User: The target is a lipoprotein from Vibrio.

Target sequence: MYKLISLLGLVSLFACASQDNAPTSEALIEAIGETPYSAVVILTGFEGPEKDGGDNYYKVQAKVLDGVRGHITTNITFDMYTEIGDSPKIGNDPIIITLCHDEQGYYWSGTGSEFKATQEQILLAKEAAKNLSDKQRVFAHCDQ

Starting minibinder: QPDLPRAPLRRLERLARQIAALPRGKRKKLRTIANSYIWKLGEAMGWDARQYYQSPYRARLRELLAAA

Advisor: All structures and effects discussed here are computed predictions, and real binding may differ.

User: What does the binder mutation Y53T do?

Advisor: Y53T is predicted to be tolerated, without benefit, so the starting design remains the current lead. In helix 3, Y53 lies against target A27, E30, A31 and E34, whereas the smaller threonine meets only E26. The binder shifts, losing salt bridges but gaining hydrogen bonds, which may compensate.

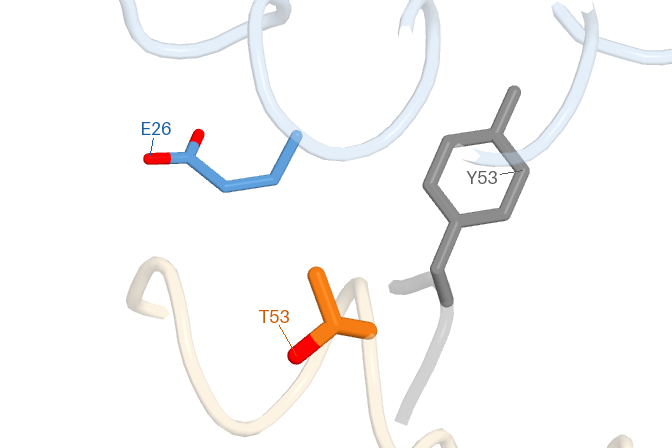
Y53T near target E26, old binder overlaid on the new pose, with the old side chain gray, the new orange and target residues blue. These views use one predicted model apiece and draw its polar contacts as dashes; the description keeps to bonds found in a majority of the models.

User: What about N35Y?

Advisor: Predicted affinity decreases sharply. N35, in helix 2, hydrogen-bonds to the backbone of target S109 and H141. With tyrosine, the binder cannot be placed reliably, perhaps because the ring is too bulky for this site.

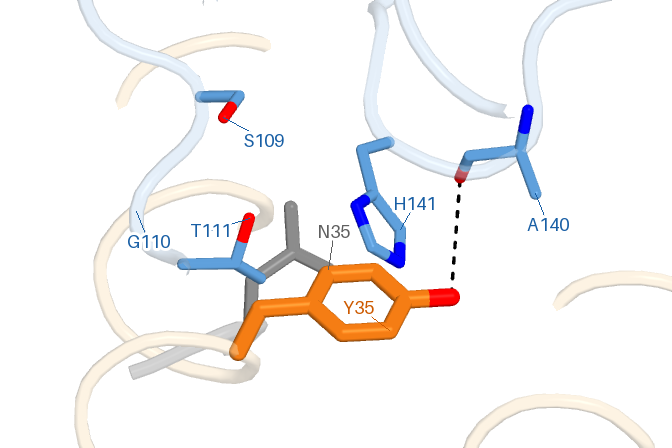
N35Y beside target S109, G110, T111, A140 and H141.

User: And M45L+R50K?

Advisor: This mutant is expected to be a stronger binder and becomes the current lead. Position 45 in helix 2 has no lasting target contact either way. In helix 3, R50's salt bridge to target E26 fades to a glancing contact, while binder K40 gains packing against target T111. These changes don't clearly explain the gain or single out either mutation.

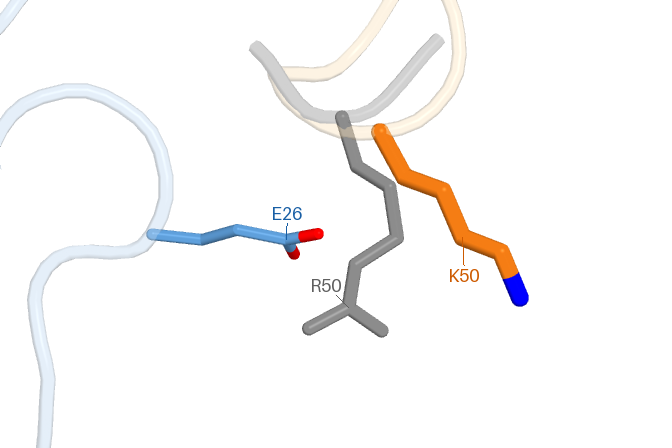
R50K beside target E26.

User: How does L4F+E13D fare?

Advisor: Predicted affinity stays about level, so neither mutation is kept. Position 4 in a binder loop and position 13 in helix 1 make no consistent target contact, before or after.

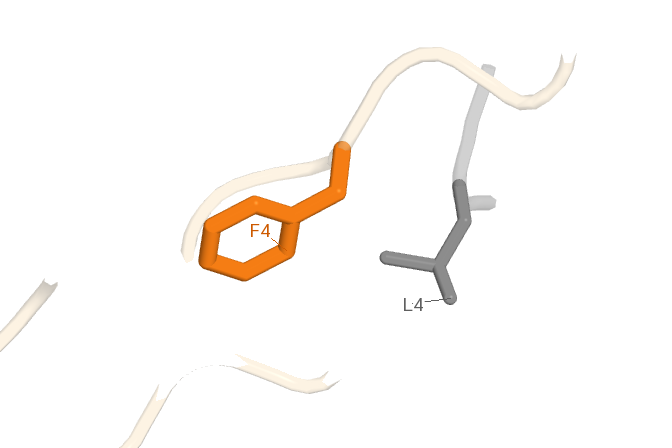
L4F, with no target residue close enough to draw.

User: What happens with W39A+Y52S?

Advisor: The modelled interaction gets weaker. W39 in helix 2 rests on target T111 and G112, which alanine hardly reaches. In helix 3, Y52S trades a hydrogen bond to target H141 for one to E26, and the binder shifts. Losing the broad tryptophan ring plausibly matters, though either mutation could be responsible.

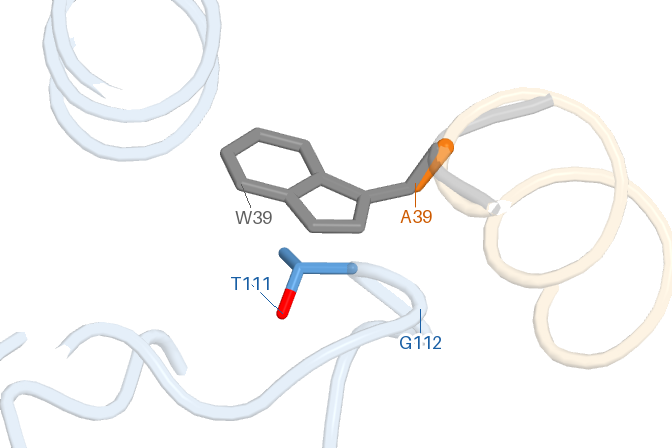
W39A near target T111 and G112, old binder overlaid on the new pose.

User: And N35M+S36H?

Advisor: This pair is expected to reduce affinity greatly. In helix 2, N35 bonds to the backbone of target S109 and H141, and S36 to both backbone and side chain of T111. Their replacements only pack, methionine against target G110 and H141, histidine against W108 and G110. Short polar side chains seem better suited to this exposed backbone.

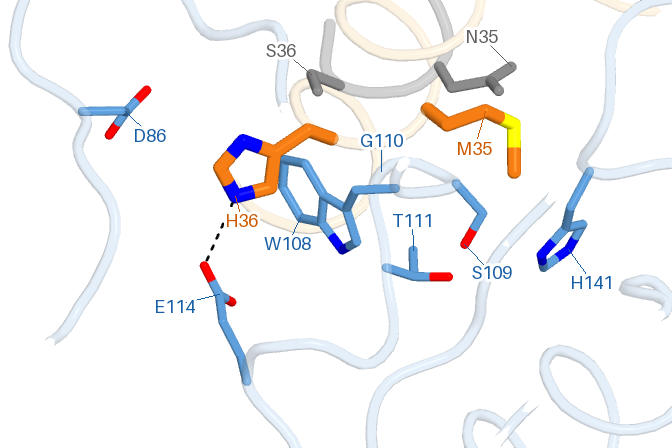
N35M+S36H among target W108, S109, G110, T111 and H141.

User: What does R31L+N35V do?

Advisor: It is predicted to be very damaging. R31 in helix 2 hydrogen-bonds to the backbone of target A140 and C142, while leucine retains only the packing on D143. V35 merely rests against target G110, and the binder moves. Neither new side chain can form hydrogen bonds, a likely cause.

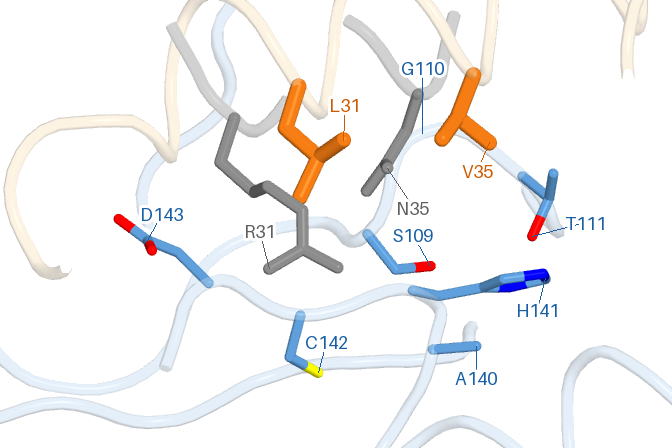
R31L+N35V near target S109, G110 and A140 through D143.

User: How about I33Y+R58N?

Advisor: This mutant is expected to be a much weaker binder. I33 in helix 2 nestles against target D55, T82 and E83, and R58 in helix 3 pairs with target E34. No dependable arrangement emerges for the mutant, so crowding by tyrosine and loss of the charge pair are only possible explanations.

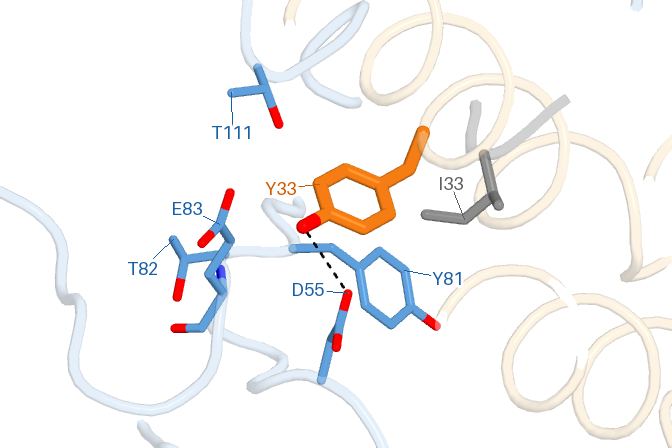
I33Y beside target D55, Y81, T82, E83 and T111.

User: What about Q51K+Y57F?

Advisor: Predicted affinity increases, making this the current lead. In helix 3, Q51 has no regular partner, but lysine forms a salt bridge with target E26. Binder position 57 stays unengaged. The added charge pair is a plausible cause, although the mutations come together and the binder also repositions.

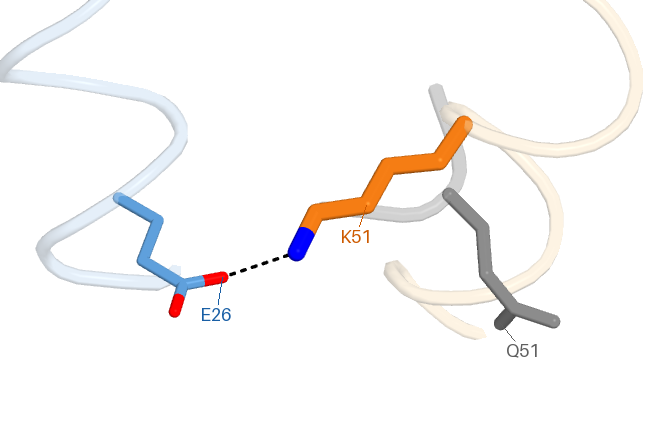
Q51K beside target E26.

User: And K28Y?

Advisor: The modelled interaction gets far weaker. K28 in helix 2 forms salt bridges with target D79 and D102, hydrogen-bonds to Q104 and lies along Y81 and Y107. The mutant's placement is uncertain, but tyrosine lacks the charge and flexibility that apparently suit this acidic, aromatic site.

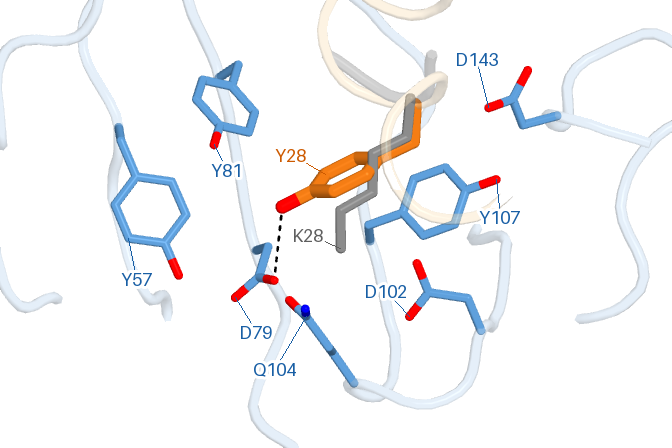
K28Y among target D79, Y81, D102, Q104 and Y107.

User: What happens with E43P+K51V?

Advisor: Expected affinity is essentially unchanged, and the current lead stays. In helix 2, E43 sits near the like-charged target E114, whereas proline touches N21. V51 gives up the salt bridge to target E26. Relief of repulsion may offset that loss, though other contacts also rearrange.

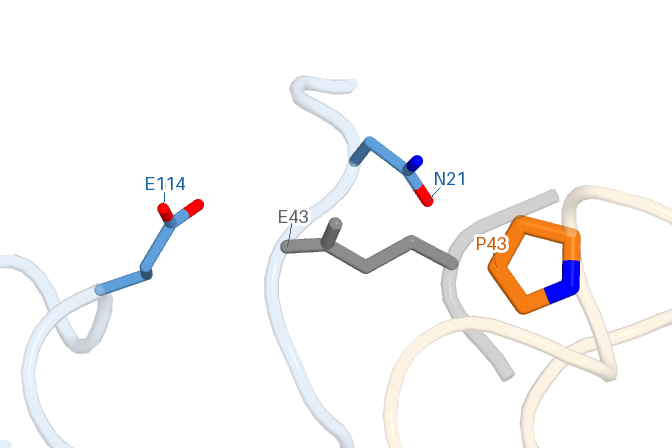
E43P near target N21 and E114.

User: How does K40H fare?

Advisor: Predicted affinity decreases steeply. K40 in helix 2 pairs with target E83 and D86, but histidine leans on T111 instead, and the binder shifts. Being shorter and mostly neutral, histidine is probably a poor partner for those carboxylates.

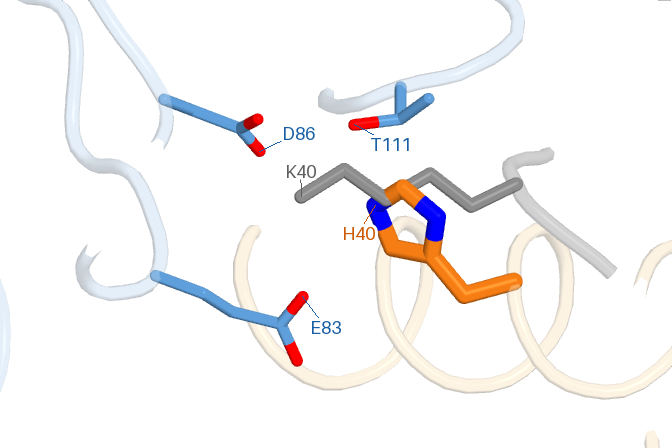
K40H beside target E83, D86 and T111.

User: What about P56R?

Advisor: P56R is expected to enhance affinity and joins the current lead. Neither residue at this helix 3 position holds a target contact. Elsewhere, binder K28 regains packing on target D102, and binder T32 on Y81 and S109, while other packing is lost. Replacing proline may steady the helix, but no direct contact explains the gain.

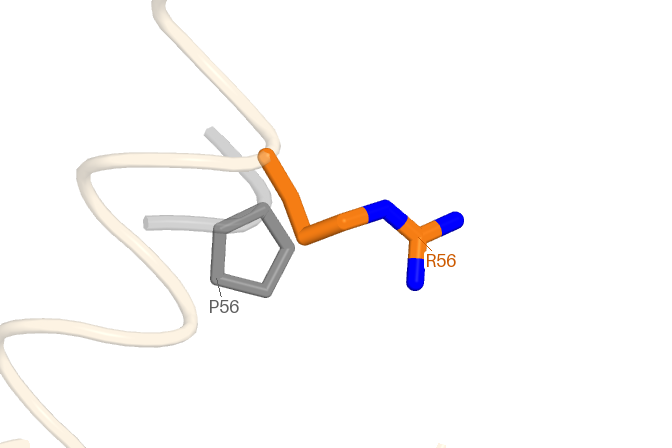
P56R, with no target residue close enough to draw.

User: And R24H+G25K?

Advisor: The pair is predicted to be damaging. In the loop before helix 2, R24 hydrogen-bonds to the backbone of target Q144, whereas histidine only lies against D143 and Q144. Position 25 goes from grazing target D143 to grazing E103. The lost bond or the loss of glycine's flexibility could be responsible.

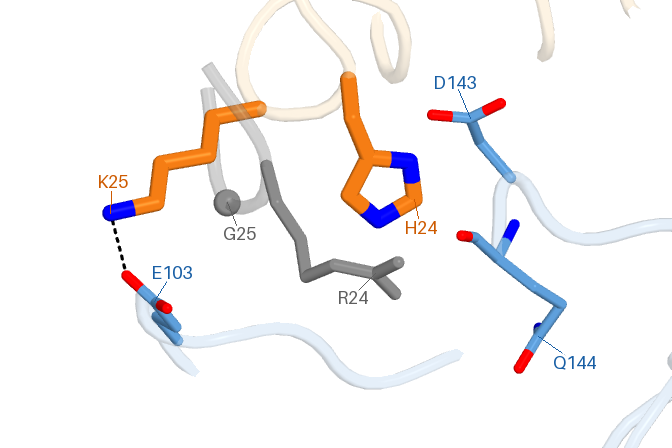
R24H+G25K near target E103, D143 and Q144.

User: What does K29I+N35D do?

Advisor: This mutant is expected to be a far weaker binder, with no trustworthy placement. K29 in helix 2 forms salt bridges with target D52 and D55, which isoleucine cannot. Aspartate at binder position 35 keeps asparagine's size but cannot donate side-chain hydrogen bonds to the target backbone. Both may contribute.

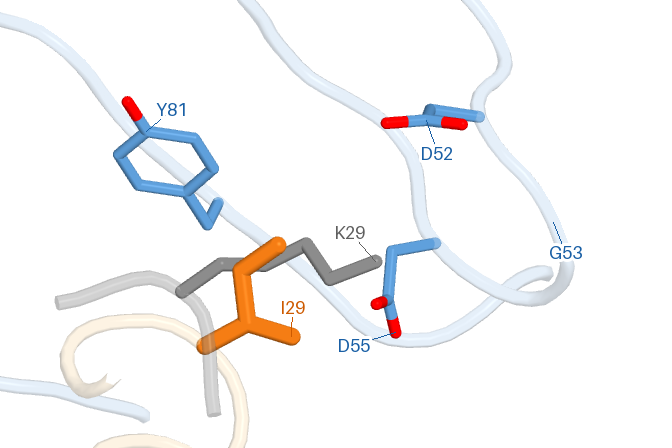
K29I beside target D52, G53, D55 and Y81.

User: How about K28M+K29H?

Advisor: The modelled interaction gets much weaker. Of K28's contacts, methionine keeps only the packing on target Y107. H29 still touches target D52, D55 and Y81 and hydrogen-bonds to D55, but both positions lose their salt bridges. That suggests packing cannot substitute for charge here.

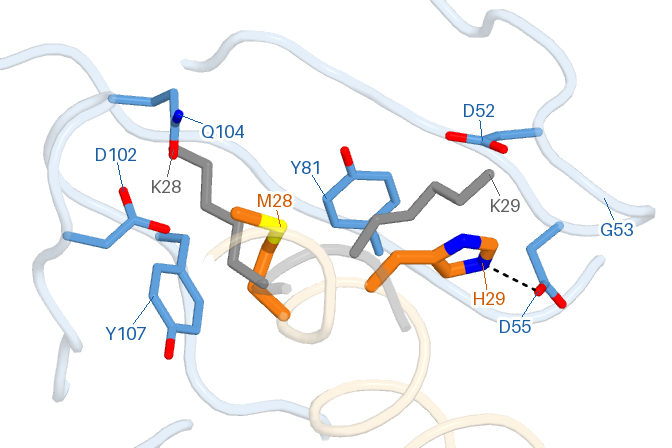
K28M+K29H among target D52, D55, Y81, D102 and Y107.

User: Which design comes out best?

Advisor: The one carrying M45L+R50K+Q51K+P56R+Y57F, which is expected to be a much stronger binder than the start.

Its sequence: QPDLPRAPLRRLERLARQIAALPRGKRKKLRTIANSYIWKLGEALGWDAKKYYQSRFRARLRELLAAA

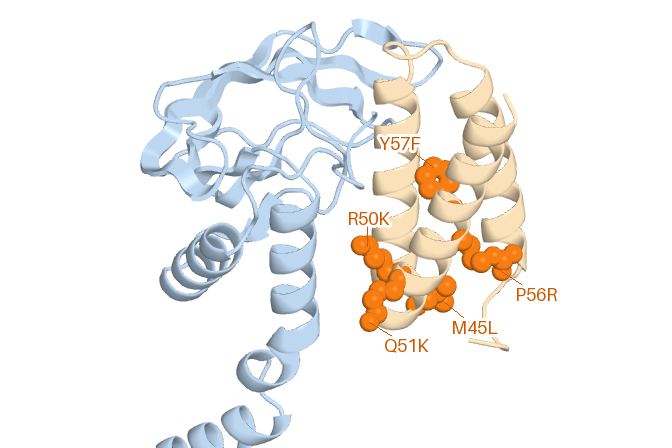
The final complex, target pale blue and binder pale orange, with side chains that differ from the start as orange spheres.

User: What does this target want from a binder?

Advisor: The predictions favor a helix 2 that meets acidic patches with long, positive side chains: K28 for target D79 and D102, K40 for E83 and D86, and probably K29 for D52 and D55. They also favor hydrogen-bond donors facing the target backbone, especially a compact N35. Paired mutations suggest, less directly, keeping the binder's donors R24, R31 and S36, along with aliphatic I33 and aromatic W39 for packing.

Helix 3 appears more adaptable. In the best design, its K50, K51 and R58 pair with target E30, E26 and E34 respectively, and arginine is preferred over proline at 56. The changes to avoid, according to the predictions, are neutralizing helix 2's interface lysines and replacing its backbone-binding residues with bulky or nonpolar ones.